# Minibinder design against a cyanobacterial globin

The target is a globin domain-containing protein from Cyanophyceae.

Target sequence: MALQVEVLQETFQQIKEHTDEFAVSFYENLFHDYPHFQSLFARTNMTEQHKHLVRALMLTIENIRDQETVHDALEQLGARHVRYGALQEYYPDFCATLLKTFASSLGEKWTTEVEQAWIEAFEAISQLMLKGAEKIT

Starting binder: LSSRTLFFARAFGLAFAYFAVNAAAQRLLEEGASEEEADEYLREMEEEPEEDMKELEQIVKESQ

This is the structural model for those sequences.
């Protein structure tokens, strides 16, 4: 399936004015559906974590064309996650929570086409980060 | 993969990085590190994703 970047951007435009609410809902969904993550955030300033997520979401709205920088950064990020001891099974749980939160936020605008576009994007993330992880093993 | 898809992947990866760094700091506490050691670890490990985030934010700002 082809990746649908325009669909991804339209999704972000639909939540652009509600990103703070999105970030709160994301972490509520994460801890509800995957309670084992809650201990990982036991001493975290959740206001700062919501803020980090909002910053990342806003970047995806604005669109960027620098291909080589993106590849290197994600491969390096994947390699660092191995050194952090992050488990690879956390990636599907994180991505599933994002999908759920988008679906709730968009309601009727969350179509099969939109959902498939996001699934493909998450696969690309996993592939790039796993490529970086493989380079250090 | 298109450059737009990879850019979206980078943004999600940065959000995940902040998540993972907090997880690593918590594991240090569970392994017996002091709160001060875990906080210092968190500050050090956040420097790279924060630099990446600011770089992306600047690129976006300049393209507007």
């Amino acid at each position: 399936m082809a990746l649908q970047v325009e669909v991804l951007q339209e999704t972000f435009q639909q939540i652009k004015e509600h990103t703070d609410e999105f970030a709160v809902s994301f972490y509520e969904n994460l801890f509800h559906d995957y309670p084992h993550f809650q201990s990982l955030f036991a001493r975290t300033n959740m206001t700062e974590q919501h803020k980090h997520l909002v910053r990342a979401l806003m970047l995806t709205i604005e669109n960027i064309r620098d291909q080589e920088t993106v590849h290197d950064a994600l491969e390096q990020l994947g390699a660092r996650h191995v050194r952090y001891g992050a488990l690879q099974e956390y990636y599907p749980d994180f991505c599933a929570t994002l999908l759920k939160t988008f679906a709730s936020s968009l309601g009727e605008k969350w179509t099969t086409e939109v959902e498939q576009a996001w699934i493909e994007a998450f696969e690309a993330i996993s592939q790039l980060m796993l490529k970086g992880a493989e380079k250090i093993t | 993969l298109s450059s737009r898809t990879l850019f979206f992947a980078r943004a999600f990866g940065l959000a995940f990085a902040y998540f993972a760094v907090n997880a690593a700091a918590q594991r240090l506490l569970e392994e017996g590190a002091s709160e001060e050691e875990a906080d210092e670890y968190l500050r050090e490990m956040e420097e790279e994703p924060e630099e990446d985030m600011k770089e992306l934010e600047q690129i976006v700002k300049e393209s507007q």

All structures and outcomes here come from computation, not measurement.

## Mutant 1

R10A is superior to the starting binder by the score and becomes the incumbent. R10, in the binder's first helix, has no steady partner, whereas alanine lightly touches target L77, H81 and M129. Removing a long, charged side chain from this largely nonpolar patch probably helps the helix settle. Binder S3 also gains a hydrogen bond to target D66.

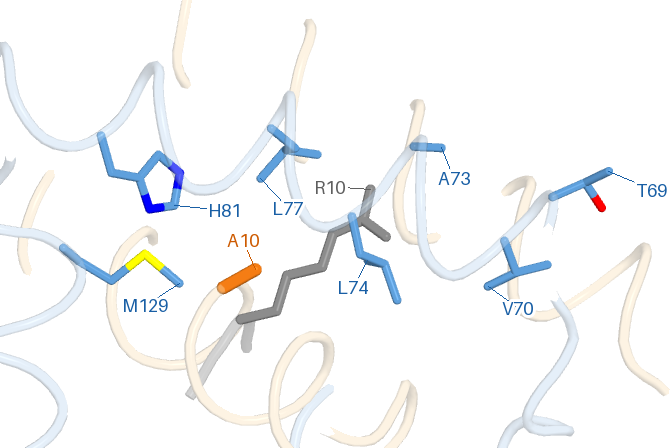
R10A, with the old side chain in gray, the new one in orange, and target residues including L77, H81 and M129 in blue. Dashes in these pictures mark polar contacts in a single prediction; the text goes by what most predictions agree on, which may be fewer bonds.

## Mutant 2

L14Q/A17W/E55K is about level with the incumbent, which stays. In helix 1, Q14 loosens contact with target H81, while W17 trades target Y84 for R80 and H81. In helix 2, K55 replaces a salt bridge to target R80 with two nearby positive charges. New contacts, including hydrogen bonds from binder S3, may offset that cost.

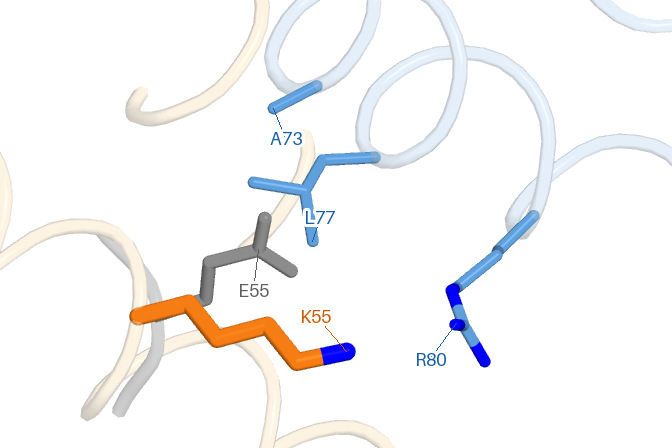
E55K beside target A73, L77 and R80.

## Mutant 3

Y18E/E50S/S63E is far inferior by the score and is dropped. The mutant cannot be placed reliably, so its contacts are unknown. In the incumbent, Y18 rests against target H52, E50 pairs with target R55, and S63 meets target I64. Losing the salt bridge or putting charge beside isoleucine could hurt, but the cause remains open.

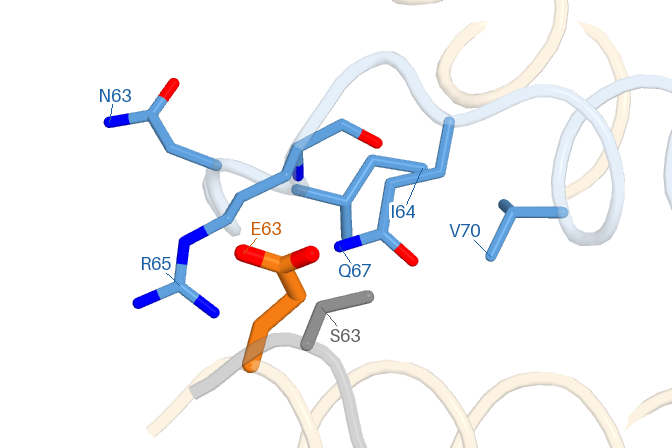
S63E, overlaid on the incumbent's pose, near target N63, I64 and R65.

## Mutant 4

By the score, T5S/G13F/L14F is far inferior, and the incumbent stands. All three swaps lie in helix 1. F13 reaches target Y91, C95, I125 and M129, where glycine only grazes H81. Position 14 switches from target H81 to L77, and S5 loses threonine's contact with target L3. The whole binder shifts, suggesting that the added rings do not fit the original arrangement.

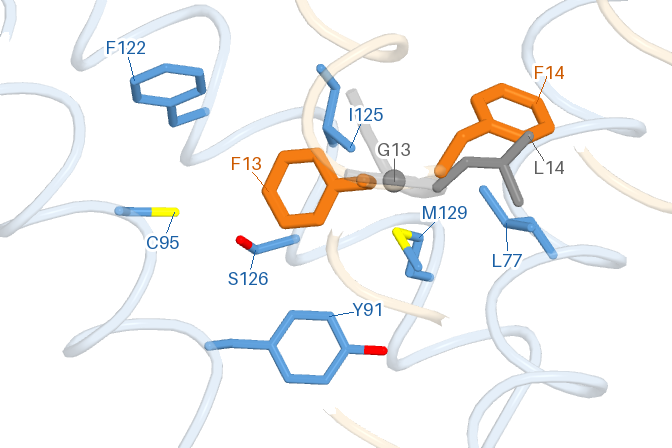
G13F/L14F among target L77, Y91, C95, I125 and M129.

## Mutant 5

Q26E/R27K leaves the score essentially unchanged and is not kept. Late in helix 1, E26 meets target L40 and R43 just as glutamine does. K27 gives up arginine's salt bridge to target E89 and hydrogen bond to target Y90, so those links appear dispensable here.

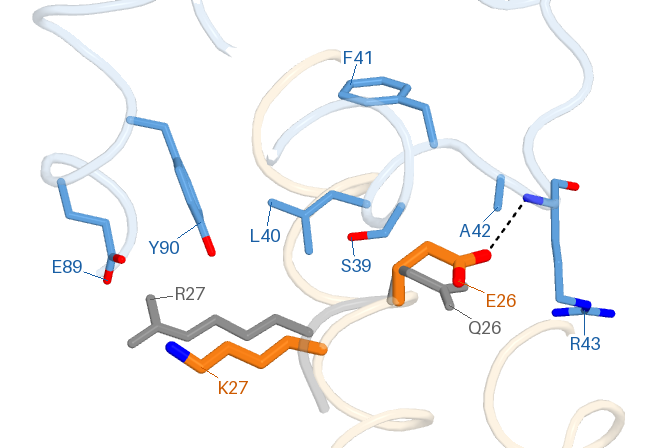
Q26E/R27K near target L40, R43, E89 and Y90.

## Mutant 6

F16Y/P49I/I59L proves superior by the score, and all three swaps carry forward. Y16 keeps its ring against target Y90, Y91 and F94 and adds hydrogen bonds to the backbone of target L87, Y90 and Y91. In helix 2, I49 retains contact with target Y84, while L59 keeps target L74 but loses I64 and V70. A well-paired tyrosine hydroxyl plausibly helps, as might removing proline from a helix, but these effects are not separated.

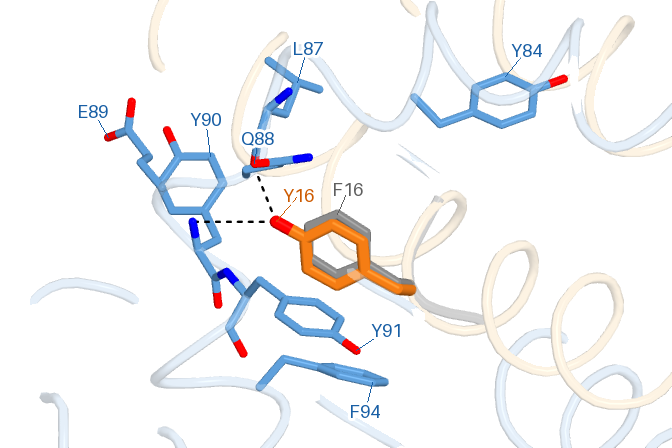
F16Y with target L87, Y90, Y91 and F94.

## Mutant 7

Q26M/E57N roughly ties with the incumbent, which remains. M26 adds target R43 to the existing contact with L40. In helix 2, N57 loses the salt bridge to target R55 and most of the contact with target L59. Either both effects are small or they cancel.

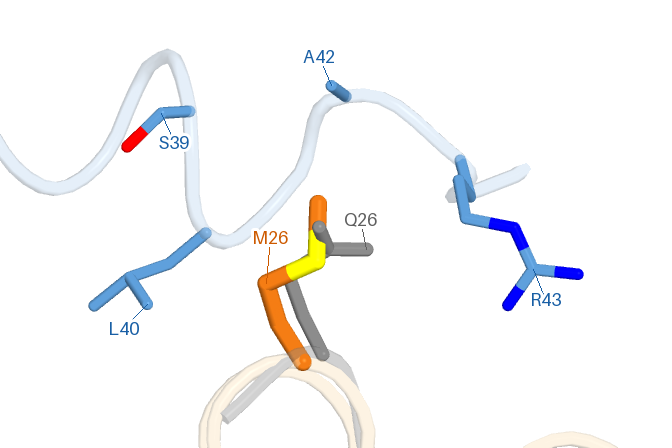
Q26M beside target L40 and R43.

## Mutant 8

With A11S/G13V, the binder is superior by the score, making this the new incumbent. S11 touches target L59 and T60, as alanine does. V13 lies against target H81, Y84 and M129, where glycine makes almost no contact. Valine is the likelier contributor, though it is not tested alone: it seems to fill a nonpolar space that the phenylalanine of mutant 4 may overfill.

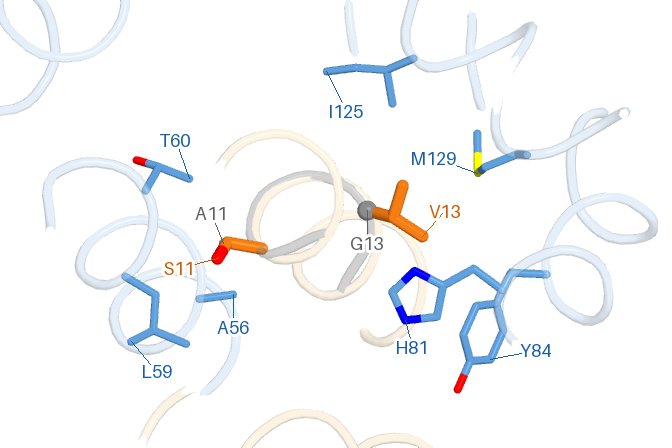
A11S/G13V among target L59, T60, H81, Y84 and M129.

## Mutant 9

F7H/E48Q/I49Q comes out far inferior by the score and is discarded. H7 keeps phenylalanine's contacts with target L59, I64 and L74, but offers these greasy residues a more polar ring. Q48 reduces a salt bridge with target R83 to a hydrogen bond, and Q49 sets an amide against target Y84. Most partners persist, so poorer chemical matching is a plausible cause.

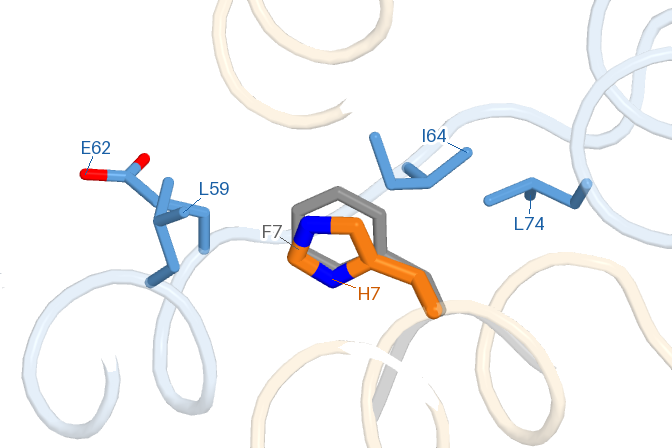
F7H near target L59, E62, I64 and L74.

## Mutant 10

The score hardly moves for L6V/L29Q/E48D, and the incumbent is retained. V6 holds target L74 but loses H71. Q29 hydrogen-bonds to target R43 where leucine leans on it, and D48 preserves the salt bridge to target R83. Each position keeps a suitable partner, which may explain the tolerance.

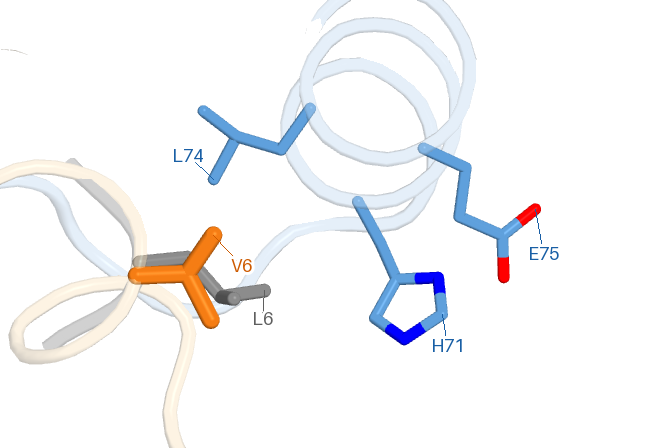
L6V beside target H71, L74 and E75.

## Mutant 11

F19Y/Y41Q/E50T is inferior by the score and goes no further. Binder F19 occupies a pocket of target F26, Y27, L30, F37, F41 and F94. Y19 loses the first two and F37, and hydrogen-bonds to the backbone of target Y90, while binder Y16 loses its own bond there. The extra hydroxyl may disturb both rings. However, T50 also forfeits the salt bridge to target R55, and Q41 loses a faint contact with target L87.

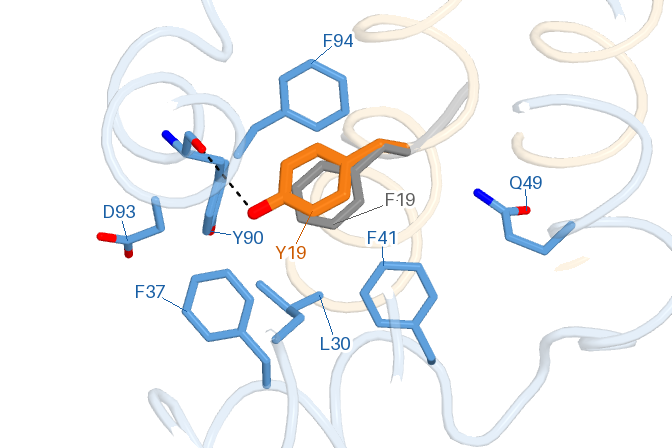
F19Y among target L30, F37, F41, Y90 and F94.

## Mutant 12

Against the incumbent, S3K/F8I/S11V is far inferior by the score, so nothing carries over. K3 loses serine's hydrogen bonds to target D66. I8 keeps target L8 and reaches I64, but gives up the ring's contacts with target V5, Q9, T60 and W118. V11 exchanges target T60 for A56. Together, the swaps probably loosen the start of helix 1.

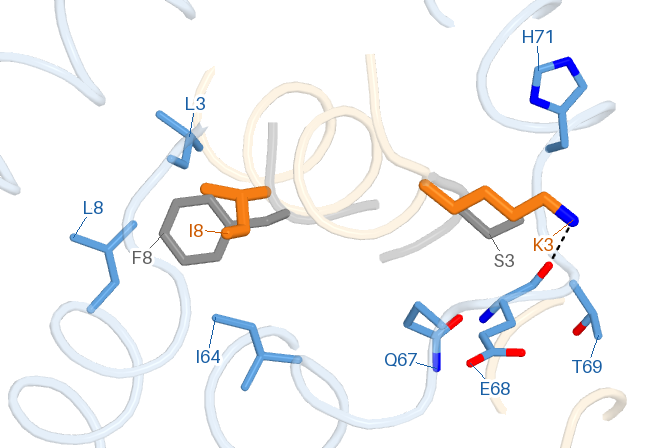
S3K/F8I near target L8, I64, Q67, E68 and H71.

## Mutant 13

A15G/I49E is far inferior by the score and is set aside. G15 lacks the methyl group that meets target L57, and glycine tends to destabilize helices. E49 still touches target Y84, but with a charged side chain. Either swap could be responsible, although mutant 9 also pairs a polar residue at 49 with a large drop.

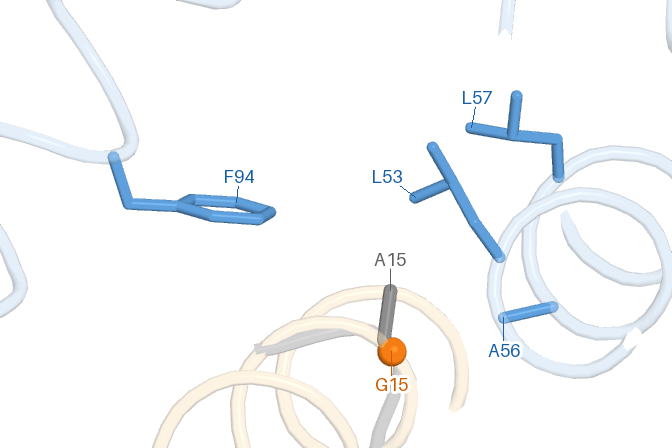
A15G beside target A56 and L57.

## Mutant 14

The score marks F19W/A20F/E48D as far inferior, leaving the incumbent in place. W19 retains all of phenylalanine's partners and adds target Y90, while F20 meets target Y90 in place of alanine's partner, L87. D48, tolerated in mutant 10, here loses its salt bridge to target R83. Crowding by two adjacent large rings is possible, though the contacts do not establish it.

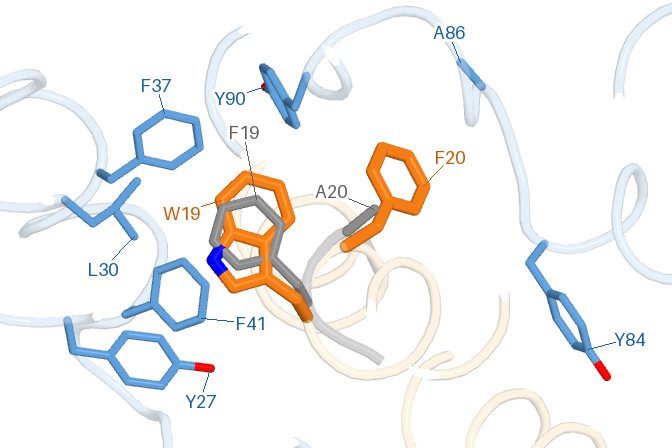
F19W/A20F with target Y27, L30, F37, F41 and Y90.

## Mutant 15

L1I/F19V/E62Q ranks as inferior by the score and is not adopted. I1 keeps the backbone hydrogen bond to target H71, and Q62 only brushes the target. The main change is at V19, which retains just F41 and F94 of the target pocket and probably leaves it underfilled.

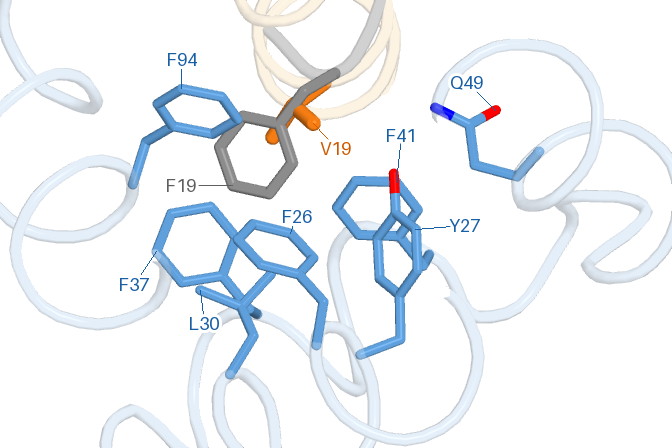
F19V among target F26, Y27, L30, F37, F41 and F94.

## Mutant 16

The single swap Y16M is far inferior by the score, so tyrosine stays. Methionine still reaches target L87, Y91 and F94, but loses Y90, M129 and the hydrogen bonds to the target backbone. Nearby binder F12 and V13 also shed contacts. This isolates the importance of position 16, where ring shape and hydroxyl probably work together.

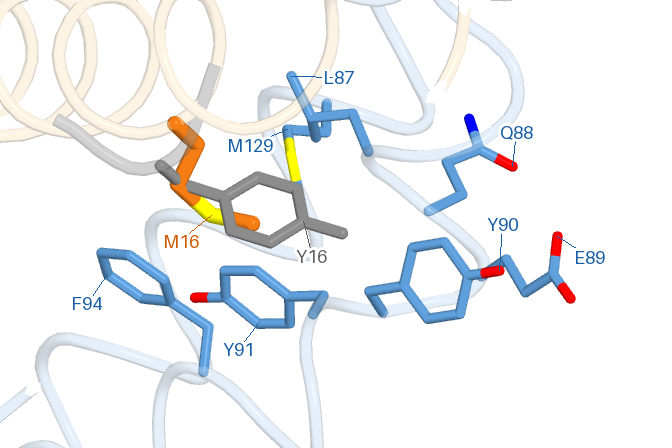
Y16M near target L87, Y90, Y91, F94 and M129.

## Mutant 17

By the score, L6F/F19T is inferior, and the incumbent holds. F6 keeps leucine's partners and adds target E75. T19 hydrogen-bonds to target Y27 but loses F26, L30 and F37. As with valine, incomplete filling of the pocket is the likely cost, which the new bond apparently cannot repay.

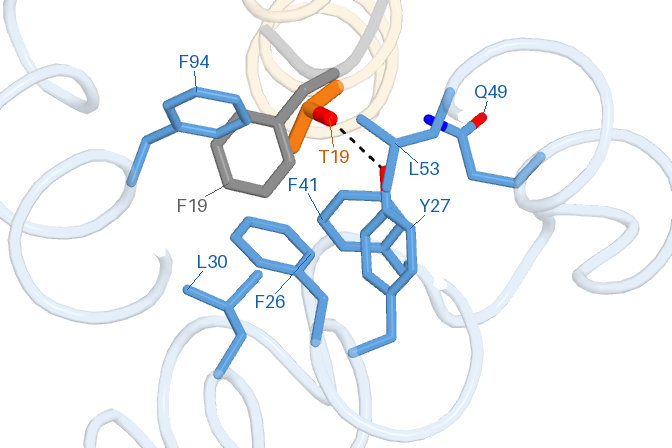
F19T with target F26, Y27, L30, F41 and F94.

## Mutant 18

S2R/L6M/Y18S scores about the same as the incumbent and does not replace it. R2, in the opening loop, remains marginal to the interface, and M6 keeps target H71 and L74 while adding E75. S18 loses tyrosine's contact with target H52 but preserves the backbone hydrogen bond to target Q49, suggesting that this ring contributes little.

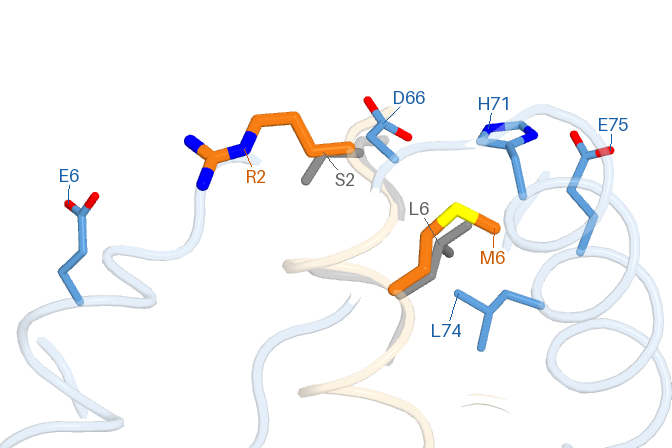
S2R/L6M near target D66, H71, L74 and E75.

## The final design

The best design is mutant 8, which carries R10A/A11S/G13V/F16Y/P49I/I59L. It is far superior to the start by the score, and its interface is predicted with confidence.

Final binder: LSSRTLFFAASFVLAYAYFAVNAAAQRLLEEGASEEEADEYLREMEEEIEEDMKELEQLVKESQ

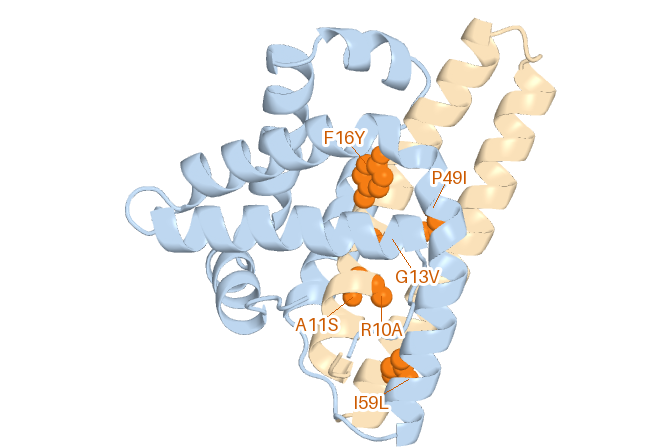
The final complex, with the target in pale blue, the binder in pale orange, and side chains that differ from the start as orange spheres.

## What this target wants

The predictions favor a largely hydrophobic first helix with closely fitted side chains. The clearest preference is tyrosine at binder position 16, combining aromatic contact with hydrogen bonds to the target backbone. Phenylalanine suits position 19: mutants with smaller, larger or more polar replacements are all inferior, though each carries other swaps. Binder F7 and F8 appear worth keeping, and F12, never varied, sits among target aromatics. Between these rings, modest side chains are favored: alanine at 10, 15 and 20, and valine at 13.

On helix 2, the favored design places nonpolar I49 against target Y84 and acidic residues opposite target R55, R80 and R83, although some individual salt bridges seem expendable. Binder positions 6, 26, 27 and 29 tolerate the substitutions made in the level-scoring mutants.

Mostly on the evidence of combined swaps, the predictions argue against arginine at 10, large rings at 13 or 20, glycine at 15, and polar residues at 7 or 49. For predicted binding, matching each site's size and polarity appears to matter more than adding contacts.